Client: Which surface does this minibinder cover on its target, a DUF2344 domain-containing protein from Clostridia?

Target: MLNENDVKYRLILYFARRGATVWLAHLDNMRLFERAFNRAGWPIAWTEDAFNPRPILVFGLPVGVGIETRRDPVEVTLEQRIELKPMVERLNRSFPRGVEIVDWGEAPDTRKSLMSLVKSADYMIEAPSIGQAFSRTFEGGHPVLISWTRKGRTSQVDIASRIFETYVVKKDSIEFKGGAGSDLHLRVDLLLEALVRDGGLSNDDALGARVVRKRVHCDLLPRCLPGSLDKRLE

Starting binder: MLSEEEKKKTKEFLEDMEFMAELFSKQLRRFFEEAVESAGKNEFKYSLYIYFIKQAKKDAPEFFEENLEDFMR

Structure prediction before any mutation:
């Protein structure tokens, strides 16, 4: 139990990422956030490491290179209460173009990390004829195995088992719920590879595909239904 | 003649440009390394990282021109 001098305030921020910043890897995205919080004067709590303290920021899910986000969660721990609306506006002015906080809420009362609460995410992918490619690849209900080589080791990843629910299949766009987190995480680059190999998606169209993670589904956080996305990020 | 406030804003802008240029320079190097590792082994992945380099340069040329030349040396 914290005494009054040790009270920390935890909250979830939801962020969008588009434009040039989508080409940055997750660790660089984290540095960019830390800089923005500092510039905006947020009273972020720091770890108790006496020599290498760090701001306490917990991202629910790493942000993949080339992937836009529209409502990804990050948990922040504050030393004191703040007036959120004006402080979020100040934070948004401190981000580079293309990064923005779009919503916020209270962090759940749990000892579990935000990362452990992530279960799935909704994706939209646009590319010419991707709907037909998606149907061809997954319609049969069988595993769709893609070889993945890492550090000289090759393993098989089943893409079909990582697609949990299909929402929309249109000529040039698909929307679906994919696995996220540690167990059945969907790698979008492997999905695109499967669509080229098995679905007839051209290599050029796969390379140019627009990938948007529309929302992340977490235990203990409010549900975000597919039709409720913020249009400001189109 | 710039005021003190204008000088401070200019310094902050230049520091922000340098920070972002460093991030993009490091990322360009990583993309190049991944493309080299993939060459001859995974044609799609090789093409993907080459595409990433092209798109990063297209989307934010101001962050790459100086650092790309240093990287390519």

Consultant: Its two helices lie across a mixed surface. The target offers hydrophobic side chains at Trp23, Leu24, Leu32, Val65 and Leu207, alongside charged Asp28, Arg31, Arg35 and Arg39. All structures and effects on binding here are computed, not measured, and may be mistaken. Each variant is compared with the template, meaning the best design so far.

Client: What does E12R/Q55M do to the starting binder?

Consultant: It underperforms in silico. Binder Glu12 only grazes target Arg39, whereas Arg12 rests against it, plausibly at the cost of repulsion between positive charges. Met55 lies on target Trp23 as Gln55 does, and binder Leu23 loses contact with target Arg31. Neither substitution is tested alone.

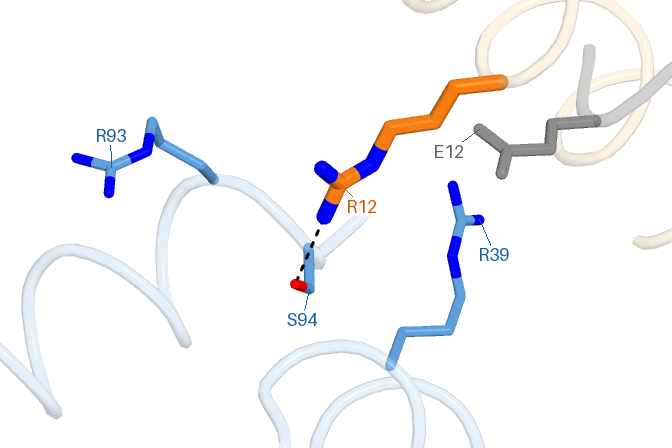
E12R near target Arg39, Arg93 and Ser94, with the old side chain gray, the new one orange and target residues blue. Only one of the repeated predictions is pictured each time, with dashes for its possible hydrogen bonds; the discussion ignores those that don't recur across predictions.

Client: And K45E/Y51D?

Consultant: Predicted affinity decreases sharply, and the binder has no reliable placement. Replacing Lys45 should relieve repulsion from target Arg187, but Asp51 swaps a ring lying on target Leu207 and Gly208 for a short, charged group. That may be the greater cost.

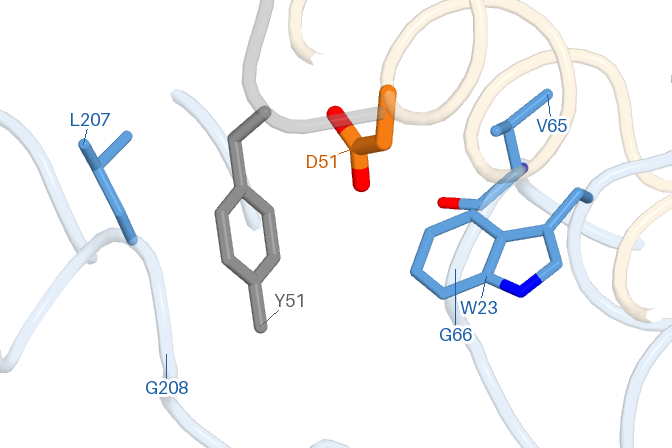
Y51D overlaid on the template's pose, near target Trp23, Leu207 and Gly208.

Client: How does E12S/E22K/L48N/D59E fare?

Consultant: It is predicted to impair binding severely, leaving the arrangement uncertain. Binder Glu12 and Glu22 are peripheral, but Leu48 meets target Leu207, and Asp59 contacts target Ala20 and hydrogen-bonds to Trp23. Polar Asn48 could weaken the hydrophobic contact, and the longer Glu59 could misalign the hydrogen bond.

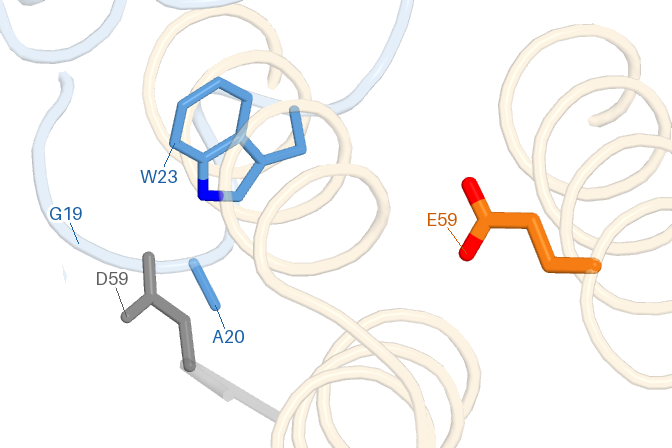
D59E superimposed on the template's pose, beside target Gly19, Ala20 and Trp23.

Client: What about D16N/F44L/K45E/A60K?

Consultant: This variant underperforms badly in silico, with no dependable binding geometry. Binder Asp16 forms salt bridges with target Arg35 and Arg39, which neutral asparagine cannot do. Leu44 also shrinks a side chain touching target Glu193, Ala206 and Leu207, Glu45 reverses a charge, and Lys60 adds bulk near target Ala20. The lost charge pairing is one suspect among several.

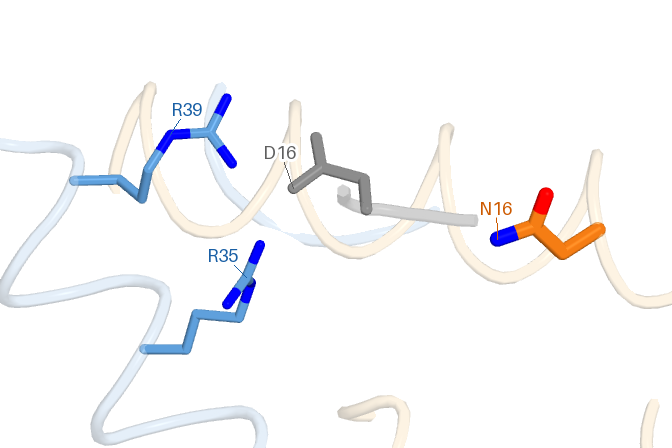
D16N placed on the template's pose, with target Arg35 and Arg39.

Client: What happens with F19E/F24L?

Consultant: Predicted affinity decreases steeply, and no convincing complex emerges. Binder Phe19 lies against target Arg31, Leu32 and Arg35, while Phe24 covers target Ala20 and Leu24. Glutamate might seem to suit arginines, but their stems are hydrocarbon and, with Leu32, probably favor a ring. The smaller Leu24 in the binder may contribute too.

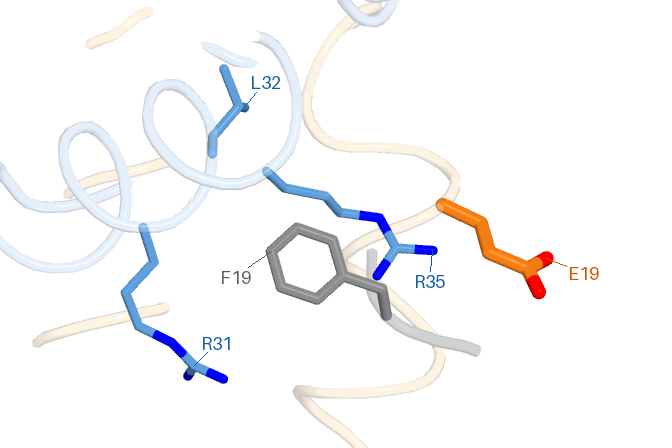
F19E overlaid on the template's pose, among target Arg31, Leu32 and Arg35.

Client: And M20I/R30Q/S47Y/F52I?

Consultant: These are predicted to impair binding greatly, and the binder's position is unresolved. Gln30 gives up the salt bridge from Arg30 to target Asp28. Branched isoleucines replace Met20, on target Leu32 and Pro96, and Phe52, on target Trp23 and Val65, while Tyr47 adds bulk by target Leu207. Either lost charge or altered fit could be responsible.

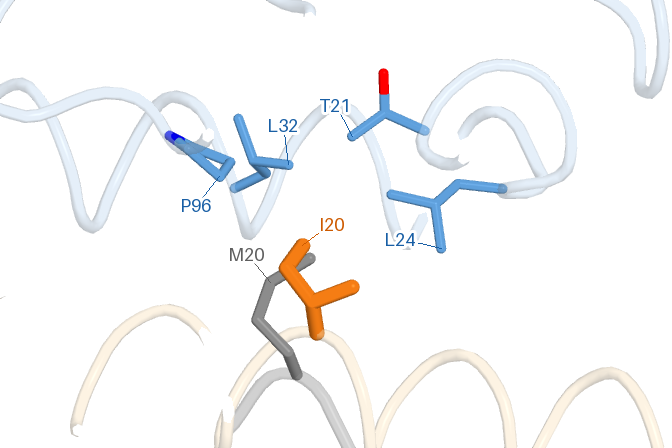
M20I with target Thr21, Leu24, Leu32 and Pro96.

Client: How about F44T/F52Q/Q55M/R73K?

Consultant: It outperforms the template in silico and takes its place, with all four substitutions carried forward. Thr44 gives up the contacts of Phe44, Gln52 keeps target Trp23 but not Val65, and Met55 stays on Trp23. Position 73 makes no lasting contact either way. Elsewhere, binder Phe63 gains target Ala20 and Pro96, and Glu12 gains Arg39, while binder Leu23 leaves Arg31. The binder may be seated better, though no single substitution can be credited.

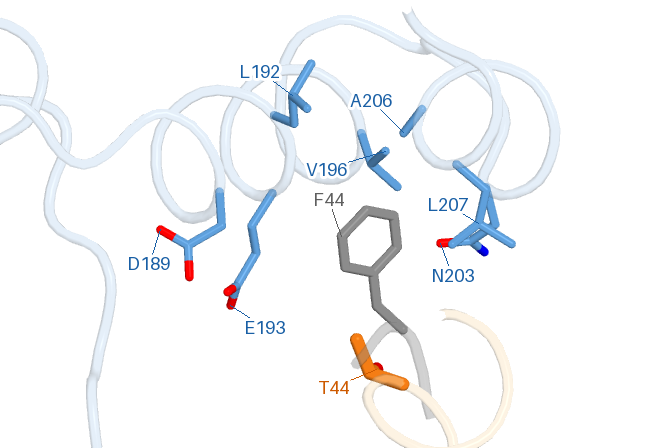
F44T near target Glu193, Ala206 and Leu207.

Client: What does D16E/F19M/Q27W/Y51S do to this template?

Consultant: Predicted affinity decreases drastically, without a trustworthy pose. Glu16 keeps the charge facing target Arg35 and Arg39 but changes its reach, and positions 19 and 51 lose their rings. Binder Gln27 touches target Leu24 and hydrogen-bonds to the backbone of Ala25, a fit that bulky tryptophan is unlikely to reproduce.

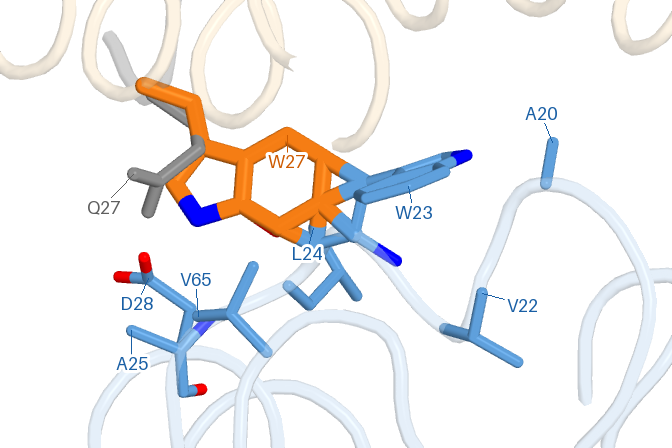
Q27W near target Leu24, Ala25 and Asp28.

Client: And F19L/M20Q/R30Y/M55D?

Consultant: The variant falls far behind in silico, underperforming with no clear docking position. Leu19 offers less surface than phenylalanine, and Tyr30 cannot form a salt bridge with target Asp28. Gln20 and Asp55 put polar groups where methionines meet target Pro96 and Trp23. Any of these could weaken the interface.

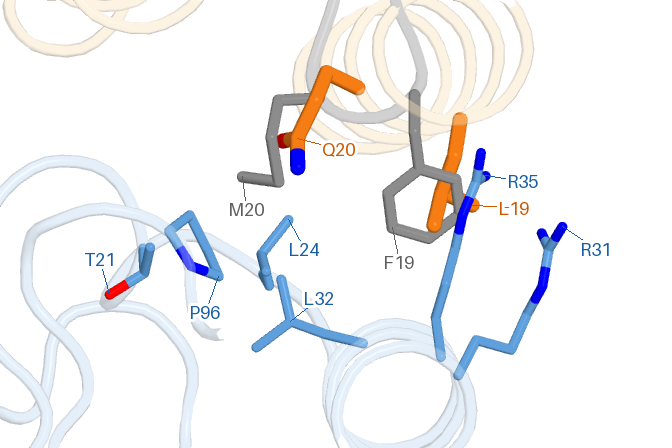
F19L and M20Q with target Arg31, Leu32, Arg35 and Pro96.

Client: What comes of F24Y/N67D?

Consultant: The pair is predicted to impair binding substantially. Tyr24 keeps the ring's contacts with target Ala20 and Leu24 and adds hydrogen bonds to the backbone of Ala20 and Thr21. However, binder Phe63 loses target Ala20, Pro96 and Arg97, and Asp67 makes no stable contact where Asn67 brushes Arg97. Accommodating the hydroxyl may displace the second helix, so added hydrogen bonds need not mean a better design.

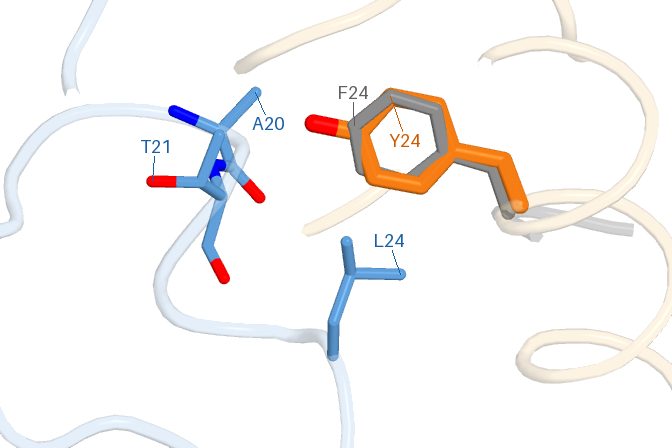
F24Y beside target Ala20, Thr21 and Leu24.

Client: How does E15F/R30K/L48F/F63Y compare?

Consultant: Predicted affinity decreases markedly. Phe15 leans on target Arg35 in place of a backbone hydrogen bond, and Phe48 still meets target Leu207. Lys30 loses the salt bridge to target Asp28 despite keeping its charge, and Tyr63 retains target Ala20 but not Pro96 or Arg97. Binder Glu12 and Gln52 also lose their contacts. Even conservative substitutions may therefore disturb the fit.

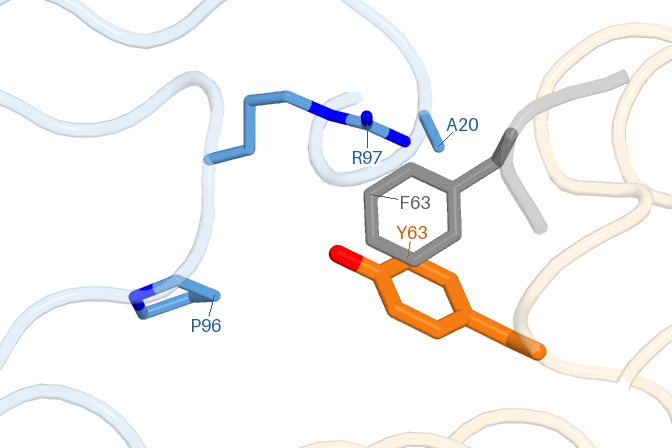
F63Y near target Ala20, Pro96 and Arg97, with the old binder laid onto the new pose.

Client: And E4P/K26G/K41E/D70E?

Consultant: It underperforms heavily in silico, and its placement is unreliable. In this template, binder Lys26 pairs with target Asp28, though close to positive Arg31, and Asp70 pairs with target Arg97. Gly26 removes one pairing and Glu70 may shift the other. Positions 4 and 41 have no steady hold on the target, but proline and glycine could destabilize the first helix.

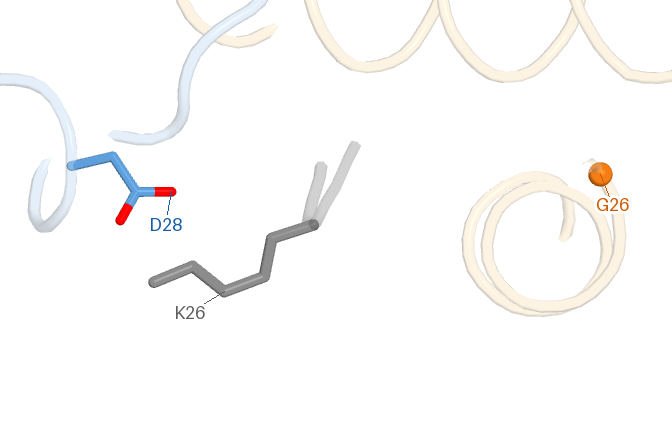
K26G superimposed on the template's pose, by target Asp28.

Client: What about Y51R/N67D?

Consultant: This is predicted to impair binding considerably. Arg51 reaches target Leu207 and Gly208 as tyrosine does, and Asp67 again finds no partner. Binder Met20 gains target Thr21 and Leu24, and Met55 gains Gly208, but Glu12, Phe19 and Phe24 lose target Arg39, Arg31 and Leu24, respectively. Arginine may seat the binder less well than the ring does.

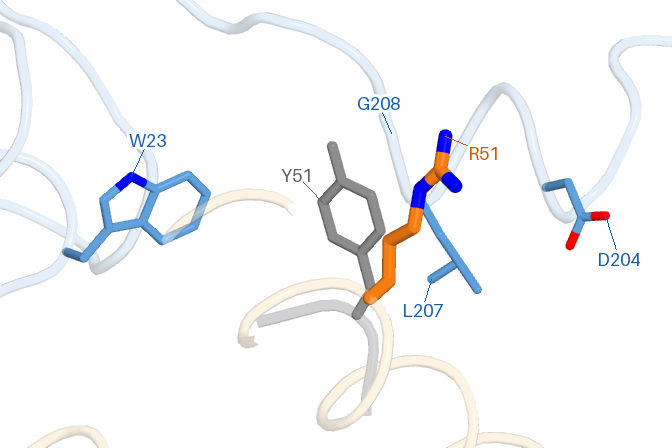
Y51R with target Trp23, Asp204, Leu207 and Gly208.

Client: How does D16S/M20V/L23R/K26R turn out?

Consultant: There is a large decrease in predicted affinity, with no credible bound arrangement. Ser16 removes the charge facing target Arg35 and Arg39, and Val20 shortens the reach toward target Pro96. Arg23 replaces a leucine lying on target Leu24 and Asp28 and, with Arg26, may crowd positive charge near target Arg31.

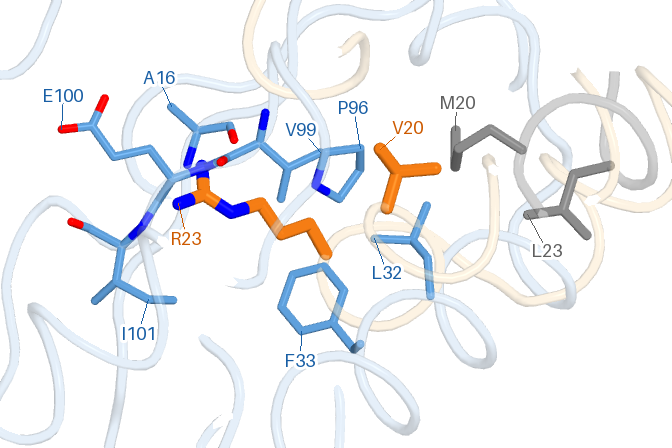
L23R and M20V overlaid on the template's pose, with target Leu32, Phe33 and Pro96.

Client: And F63M/N67D?

Consultant: Together they are predicted to improve binding, and both are carried forward. Met63 keeps target Ala20 and Arg97 while releasing Pro96, and Asp67 turns a glancing contact into a salt bridge with Arg97. That bridge is absent when N67D accompanies F24Y or Y51R, so it appears to depend on context. Flexible methionine may let the charges meet, but neither substitution is isolated.

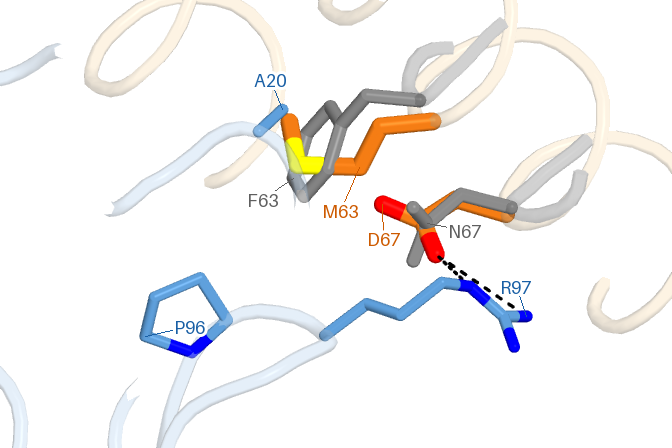
F63M and N67D with target Ala20, Pro96 and Arg97.

Client: Which design is best overall?

Consultant: That one, carrying F44T/F52Q/Q55M/F63M/N67D/R73K. It far outperforms the starting binder in silico, and its interface is modelled with confidence.

Final binder: MLSEEEKKKTKEFLEDMEFMAELFSKQLRRFFEEAVESAGKNETKYSLYIYQIKMAKKDAPEMFEEDLEDFMK

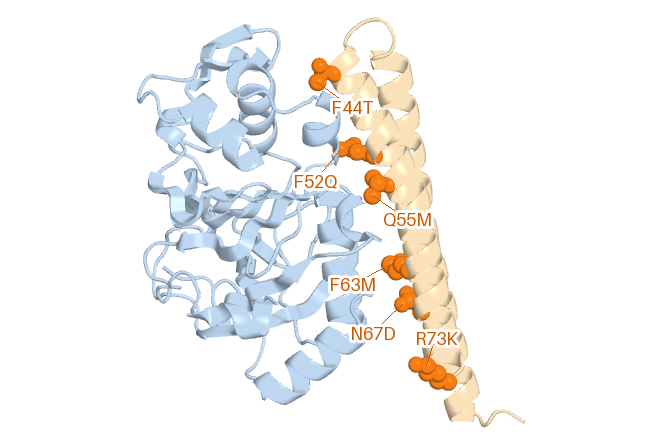
The whole final complex, with the target pale blue, the binder pale orange and side chains that differ from the start as orange spheres.

Client: So what does this target want from a binder?

Consultant: The predictions favor hydrophobic contacts flanked by matched charges, although combined substitutions make individual roles inferences. On the first helix, they favor Phe19 against target Arg31, Leu32 and Arg35, Met20 on Pro96, and Leu23 and Phe24 around target Leu24. Binder Gln27 supplies a hydrogen bond to the target backbone, Asp16 faces target Arg35 and Arg39, and Arg30 pairs with target Asp28.

On the second helix, they favor Leu48 and Tyr51 on target Leu207, and Gln52, Met55, Ala56 and hydrogen-bonding Asp59 around target Trp23. Flexible Met63 and acidic Glu66, Asp67 and Asp70 engage target Arg97. Rings at binder positions 44, 52 and 63 appear dispensable.

The predictions argue against replacing the rings at 19 and 51, neutralizing Asp16, exchanging Arg30 even for lysine, adding a hydroxyl at 24 or 63, or placing positive charge beside the target's arginines.